# Mutating a minibinder against an ArnR1-like winged helix protein

The target is an ArnR1-like winged helix-turn-helix domain-containing protein from Nitrososphaerota.

Target sequence: MSSSQSHRDRIYIVRDIIMKLVEYGQLNQTALVSYCGLNLKKHRNIFDKMELNGLIIKTEKSLGKRTVTVYSASQKGLEFCRTIVEPYEKLFPRSPDSNGNNIISLVDPHEYD

Starting binder: GEFAPALRLALAFIRELKRRGVSRESVREFIILMLEHQGGLIDEEEAEEWVEELPEEDRALVRERLEILRQ

Structure prediction before any mutation:
């Protein structure tokens, strides 16, 4: 089983999480897992890493005797998506077609491929 | 922005890696590793695991450039 495919997918998962939080404002873990098509046990580490690095904001609320975790997008997370991930997606689309390497791209001095 | 200097350096490294004969796929993995590092999503141990999956001839060149980006 190739793990290199999951490497490429992780940065897109990060983007999807941030975009859903922008769309809805604030979501709990269950909603994020559902909207982003994640496996919570497999992808729980990514939520922790994103929160630790300030890409999302984790808030724990008390509802009676229970604690509820909700997330929201941070300003840093939005900048990460706009500045870093969006240019990468232009170079390596998630659903790549056959034009990932063409002659015009090879002569462009701003070639990123 | 906060990430623009790292992106500019990574672009220079991408050109250098291509000039030295690093494969297209290894260059793509370098870019992913750089993005993961800038987002704080990957530590050195995990990054080395990804580098070890590259073709042997590309590993040292990619690893060296990643180490510079970490400084």
């Amino acid at each position: 089983m190739s793990s290199s495919q999951s490497h490429r997918d992780r940065i897109y998962i990060v983007r999807d999480i941030i975009m859903k939080l922008v769309e809805y404002g604030q979501l709990n873990q269950t909603a994020l897992v559902s909207y982003c098509g994640l496996n919570l046990k497999k992808h729980r580490n990514i939520f922790d890493k994103m929160e630790l690095n300030g890409l999302i904001i984790k808030t724990e609320k008390s509802l009676g005797k229970r604690t509820v975790t909700v997330y929201s997008a941070s300003q840093k997370g939005l900048e990460f998506c706009r500045t870093i991930v969006e240019p990468y997606e232009k170079l390596f689309p998630r659903s790549p077609d056959s034009n990932g390497n063409n002659i015009i791209s090879l002569v462009d001095p701003h070639e990123y491929d | 922005g906060e990430f623009a200097p790292a992106l500019r350096l990574a672009l220079a490294f991408i050109r250098e890696l291509k000039r030295r004969g690093v494969s297209r796929e290894s260059v793509r993995e370098f870019i992913i590793l750089m993005l993961e590092h800038q987002g704080g999503l990957i530590d050195e141990e995990e990054a080395e695991e990804w580098v070890e999956e590259l073709p042997e001839e590309d590993r040292a060149l990619v690893r060296e450039r990643l180490e510079i980006l970490r400084q």

All structures and binding effects described here come from computation rather than experiment.

## Mutant 1: Lys18Asn, Ile31Val, Trp50Asn

Binder Ile31, in helix 2, rests against target Tyr88 and Phe92. Trp50, in helix 3, hydrogen-bonds to target His7 and touches Arg10, while the binder's Lys18, in helix 1, has no lasting partner.

The mutant is predicted to weaken binding and cannot be placed reliably. Smaller side chains at 31 and 50 probably cover less of the target, though their effects cannot be separated.

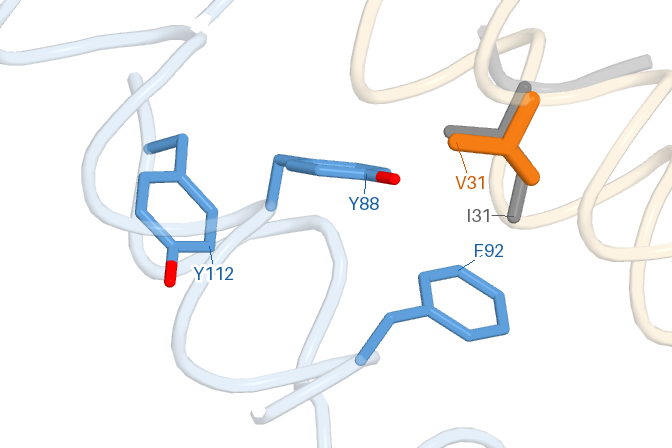
Ile31Val beside target Tyr88, Phe92 and Tyr112, with the old side chain gray, the new one orange and target residues blue. The close-ups each come from a single predicted structure, whose polar contacts are dashed; a bond that most other predictions lack is treated as absent in the text.

## Mutant 2: Glu2Asp, Leu41Ile, Glu53Gln

In the binder's opening loop, Glu2 forms a salt bridge with target Lys76. Loop residue Leu41 touches target Val14 and makes backbone hydrogen bonds to Arg10 and Lys49. Glu53, in helix 3, hydrogen-bonds to target Ser3.

These mutations are expected to hurt badly, and no dependable binding geometry emerges. Although conservative, isoleucine branches nearer the backbone than leucine and might distort the loop.

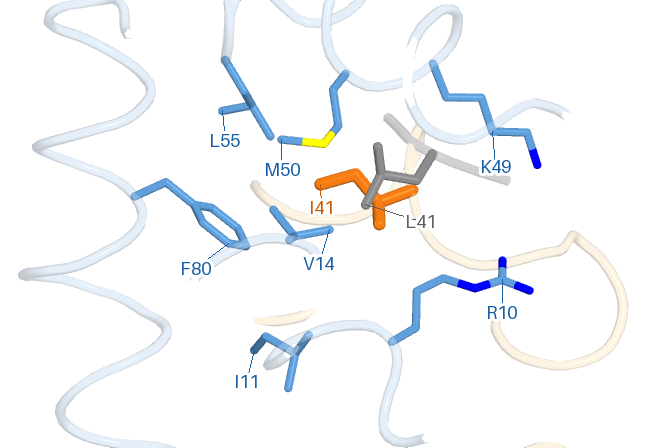
Leu41Ile among target residues including Arg10, Val14 and Lys49.

## Mutant 3: Phe3Val, Glu36Arg

Binder Phe3, in helix 1, nestles among target Lys76, Glu79, Phe80, Thr83 and Ile84. Glu36, in helix 2, pairs with target Arg10.

The modelled interface deteriorates sharply, leaving the new contacts uncertain. Either mutation could be responsible: valine cannot span a phenyl ring's footprint, and arginine would face another positive charge.

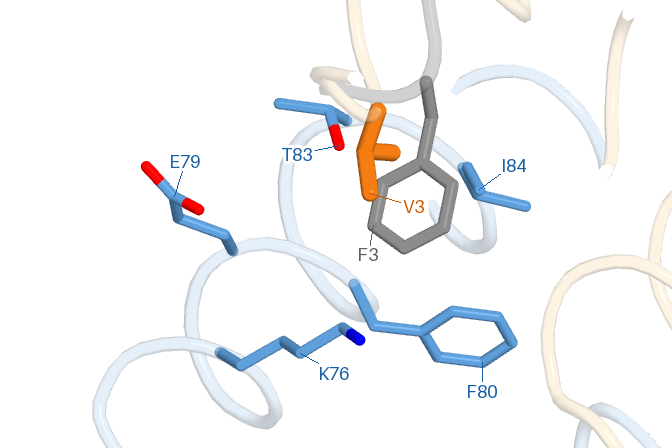
Phe3Val with target Lys76, Glu79, Phe80, Thr83 and Ile84.

## Mutant 4: Glu2Trp, Gly39Gln, Glu53Asn

Binder Glu2 and Glu53 contact target Lys76 and Ser3, respectively. Gly39, ending helix 2, grazes target Asn53, Leu55 and Phe80.

The combination is predicted to destabilize the complex greatly. With no trustworthy arrangement to inspect, one guess is that glutamine crowds a spot suited to glycine.

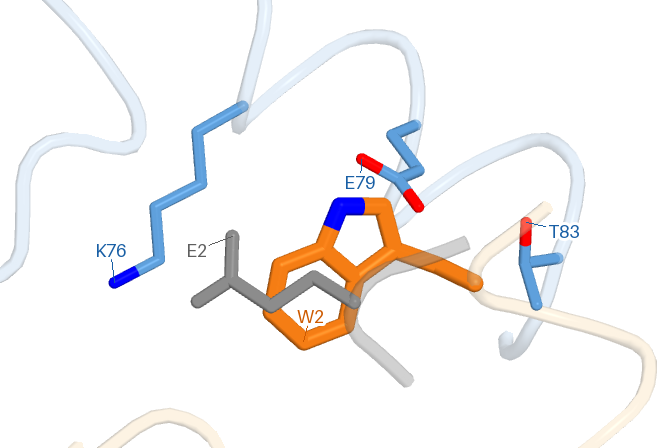
Glu2Trp overlaid on the incumbent's pose, near target Lys76, Glu79 and Thr83.

## Mutant 5: Glu2Gln, Ile32Tyr, Leu35Ala

Binder Glu2 pairs with target Lys76 but also sits near the negative Glu79. In helix 2, Ile32 contacts target Arg8 and Tyr88, and Leu35 contacts target Ile11, Ile84 and Tyr88.

This mutant is predicted to strengthen binding and becomes the incumbent. Tyr32 lies against target Arg8, Ile11 and Tyr12, hydrogen-bonding to Tyr12 and the Phe92 backbone. Ala35 still touches target Ile11 and Tyr88, while Gln2 only brushes target Glu79. Alanine may make room for the larger tyrosine, but no mutation earns the credit alone.

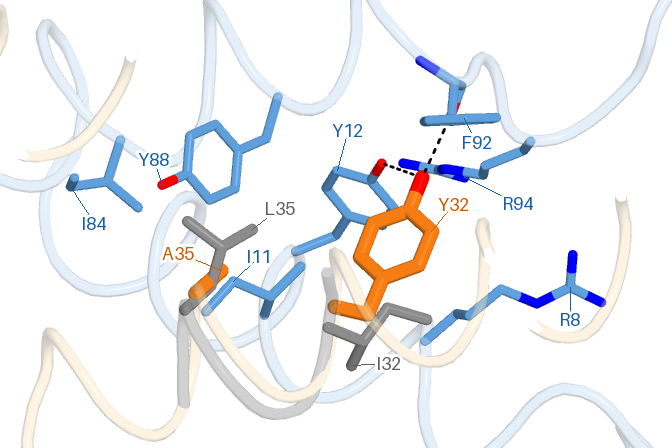
Ile32Tyr and Leu35Ala near target Arg8, Ile11, Tyr12, Tyr88 and Phe92.

## Mutant 6: Gly1Ser

Gly1, at the tip of the binder's opening loop, makes no persistent contact.

Predicted binding is essentially unchanged, so glycine stays. Ser1 gains a hydrogen bond to target Thr83 while binder Tyr32 loses its bond to target Tyr12, perhaps an even trade.

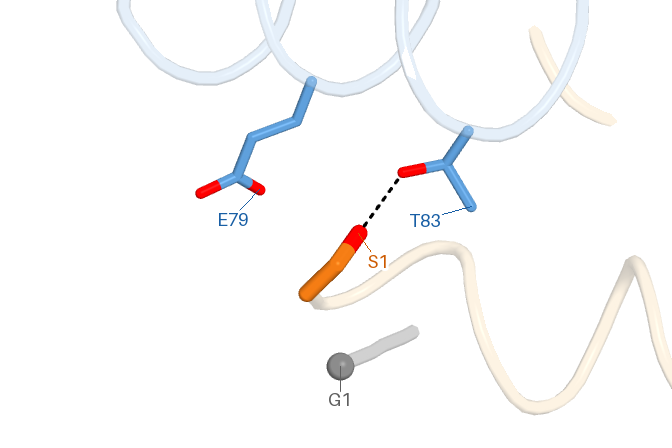
Gly1Ser beside target Glu79 and Thr83.

## Mutant 7: Glu29Thr, Glu36Leu, Gly40Tyr

From binder helix 2, Glu29 and Glu36 form salt bridges with target Arg8 and Arg10, respectively. Loop residue Gly40 makes a backbone hydrogen bond to target Asn53.

The mutations are predicted to diminish binding. The binder shifts, and Tyr40 meets target Lys76 and Phe80 and hydrogen-bonds to Glu79, but binder Thr29 and Leu36 find no steady partners. The ring's new contacts apparently cannot repay the lost charge pairs.

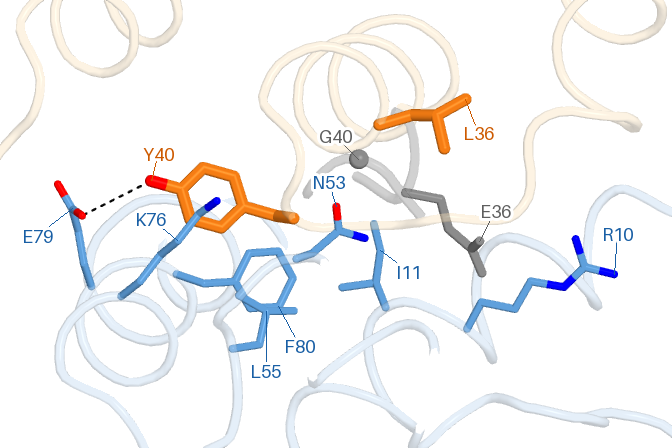
Gly40Tyr and Glu36Leu with target Arg10, Asn53, Lys76, Glu79 and Phe80.

## Mutant 8: Glu29Tyr, Gly39Ile, Leu41Val

Binder Glu29 pairs with target Arg8, and Gly39 skims the surface. The incumbent's Leu41 sits in a largely hydrophobic patch of target Val14, Ile46, Lys49, Met50, Leu55 and Phe80.

This set is expected to hurt severely, and the binder's position becomes uncertain. A lost salt bridge, crowding at 39 and valine's shorter reach could all contribute.

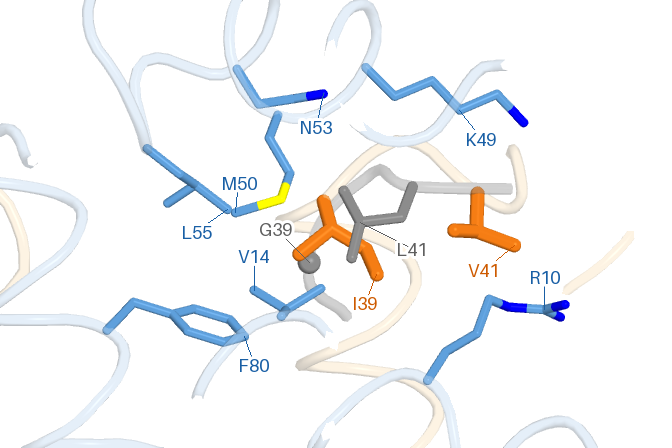
Leu41Val and Gly39Ile near target Val14, Met50, Asn53, Leu55 and Phe80.

## Mutant 9: Leu41Ala, Trp50Tyr

Binder Leu41 occupies that same hydrophobic patch, while Trp50 leans on and hydrogen-bonds to target His7.

The pair is predicted to weaken binding greatly, with no convincing bound structure. Tyrosine preserves an aromatic ring whereas alanine removes most of leucine's side chain, making position 41 the likelier cause.

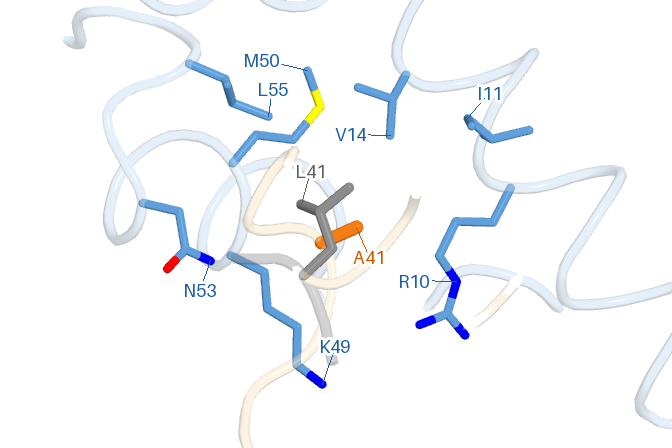
Leu41Ala among target residues including Val14, Lys49, Met50 and Leu55.

## Mutant 10: Arg24Lys, Ala35Ile, Gln38Leu

Along binder helix 2, Arg24 touches target Ile104, Ala35 meets target Ile11 and Tyr88, and Gln38 contacts target Ile84 and hydrogen-bonds to Tyr88.

The modelled interface deteriorates markedly, and new contacts cannot be assigned. Isoleucine may be too bulky beside binder Tyr32, and leucine cannot reproduce glutamine's side-chain hydrogen bonding.

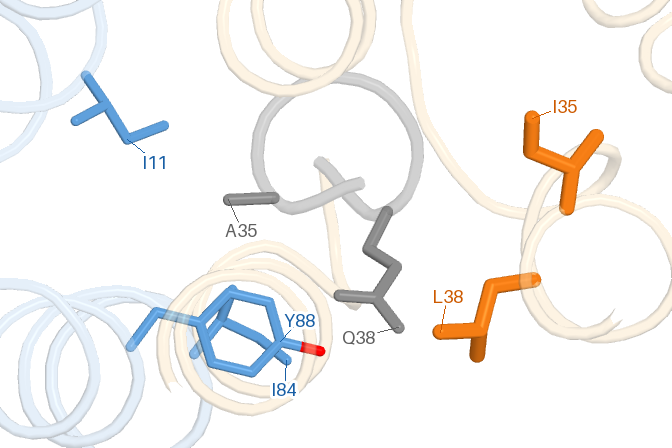
Ala35Ile and Gln38Leu overlaid on the incumbent's pose, with target Ile11, Ile84 and Tyr88.

## Mutant 11: Ile42Ala

Binder Ile42, in the loop after helix 2, only grazes target Arg10 and Lys49.

Trimming it is predicted to boost binding substantially, giving a new incumbent. Ala42 itself hardly reaches target Arg10, but the binder resettles: Leu7 meets target Ile84, Glu29 hydrogen-bonds to target His7, and binder Tyr32 trades target Tyr12 for the His7 backbone. The smaller side chain may permit a better overall fit.

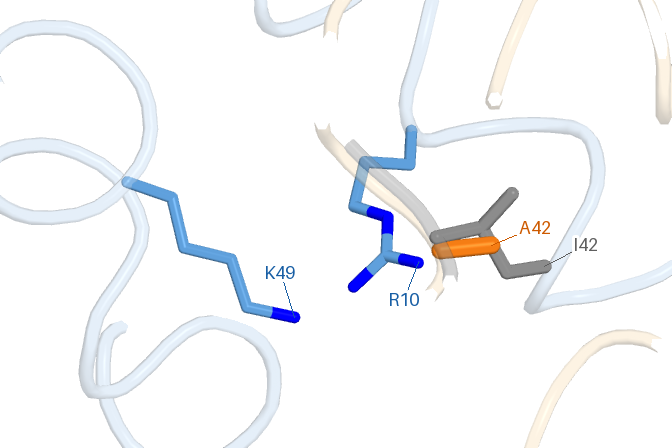
Ile42Ala beside target Arg10 and Lys49.

## Mutant 12: Ile31Tyr, Trp50Tyr

Binder Ile31 lies against target Tyr88 and Phe92, and Trp50 against target His7.

The modelled interface improves, and both mutations join the incumbent. Tyr31 keeps the old partners, reaches target Leu91 and hydrogen-bonds to the Ile84 backbone. Tyr50 retains target His7, and binder Val27 now touches target Phe92. The added contacts point to Tyr31, consistent with the setback involving the smaller valine, although its effect is not isolated.

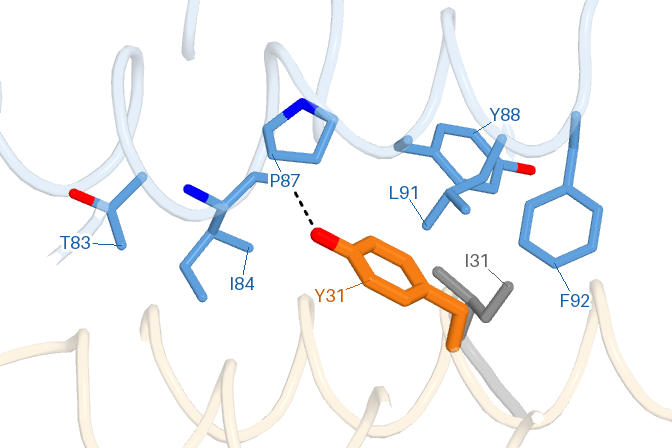
Ile31Tyr, with the old binder overlaid on the new pose, near target Ile84, Tyr88, Leu91 and Phe92.

## Mutant 13: Glu29Ile

Binder Glu29 now hydrogen-bonds to target His7 and forms a salt bridge with Arg8.

This mutation alone is predicted to destabilize the complex severely, leaving no reliable placement. Isoleucine offers neither charge nor side-chain hydrogen bonding, which suggests that these polar contacts matter.

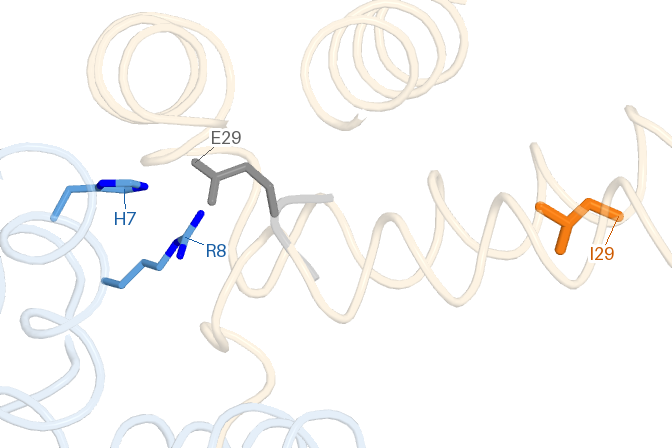
Glu29Ile overlaid on the incumbent's pose, beside target His7 and Arg8.

## Mutant 14: Glu36Trp, Leu41Asp

Binder Glu36 pairs with target Arg10. Leu41 touches target Arg10 and Val14, with backbone hydrogen bonds to Arg10 and Lys49.

The mutant is predicted to diminish binding steeply. The binder moves, setting Trp36 against target Val14, Lys49, Met50, Asn53 and Leu55. Binder Asp41 disengages, and the bonds from Glu25 to target Arg8 and from Glu29 to target His7 break. Tryptophan seems to claim leucine's patch at the expense of the polar network.

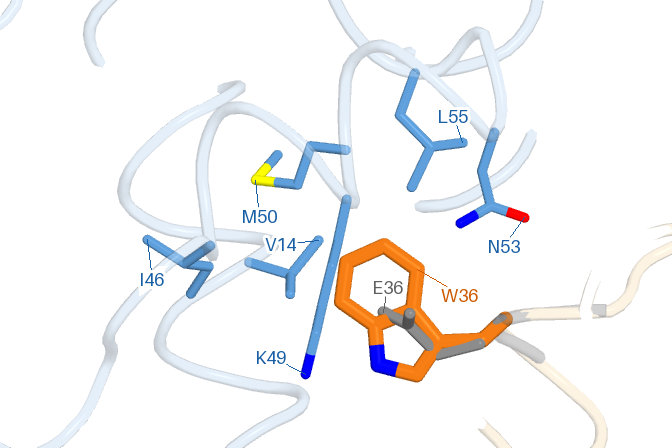
Glu36Trp, with the old binder overlaid on the new pose, near target Val14, Met50 and Leu55.

## Mutant 15: Leu7Ser, Glu29Gln, Ala42Gln

Binder Leu7, in helix 1, contacts target Thr83 and Tyr112. Glu29 engages target His7 and Arg8, and Ala42 brushes target Arg10.

Together the mutations are expected to hurt greatly, and the bound geometry is unresolved. Lost hydrophobic contact, a neutralized charge and renewed bulk at 42 are all plausible causes.

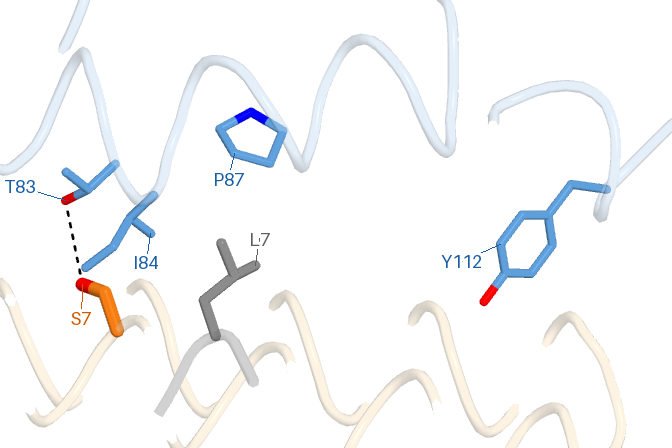
Leu7Ser with target Thr83, Ile84, Pro87 and Tyr112.

## Mutant 16: Arg24Phe, Glu25Trp

Early in binder helix 2, Arg24 lightly touches target Leu91 and Phe92, while Glu25 pairs with target Arg8.

The aromatic replacements are predicted to weaken binding sharply, with no credible docked arrangement. Losing the salt bridge may cost more than the rings can recover.

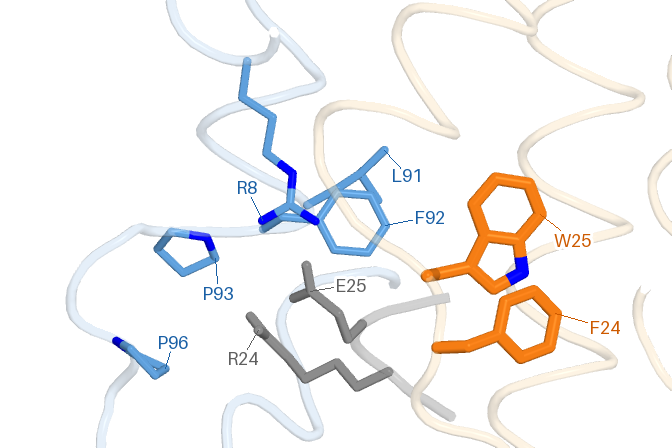
Arg24Phe and Glu25Trp overlaid on the incumbent's pose, near target Arg8, Leu91 and Phe92.

## What the target wants from a binder

The best design is mutant 12, predicted to bind far more strongly than the start. It carries Glu2Gln, Ile31Tyr, Ile32Tyr, Leu35Ala, Ile42Ala and Trp50Tyr.

Final binder: GQFAPALRLALAFIRELKRRGVSRESVREFYYLMAEHQGGLADEEEAEEYVEELPEEDRALVRERLEILRQ

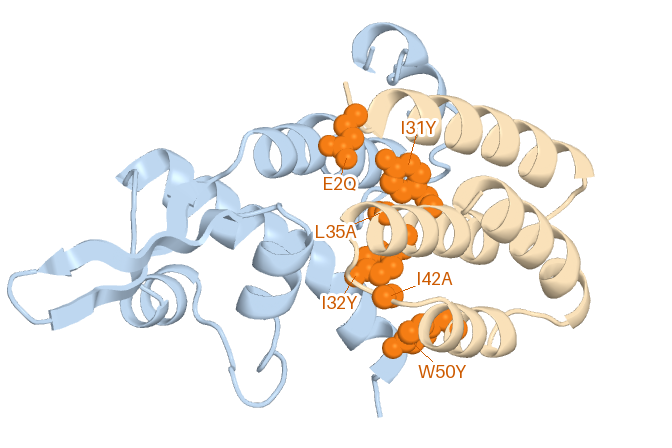
The final complex, with the target pale blue, the binder pale orange and side chains that differ from the start as orange spheres.

The predictions favor glutamates at binder positions 25, 29 and 36, facing target His7, Arg8 and Arg10. They also favor aromatic rings: Phe3 against target Phe80 and Ile84, tyrosines at 31 and 32 around target Tyr88, and a ring at 50 beside target His7. Leucine suits binder position 41, near target Val14, with small residues at 35, 39, 40 and 42.

Among these preferences, only Glu29 and Ala42 rest on single mutations; the others are inferred from combinations. The models argue against removing the acidic charges, shrinking or reshaping Phe3 and Leu41, and adding bulk where helix 2 turns into the following loop.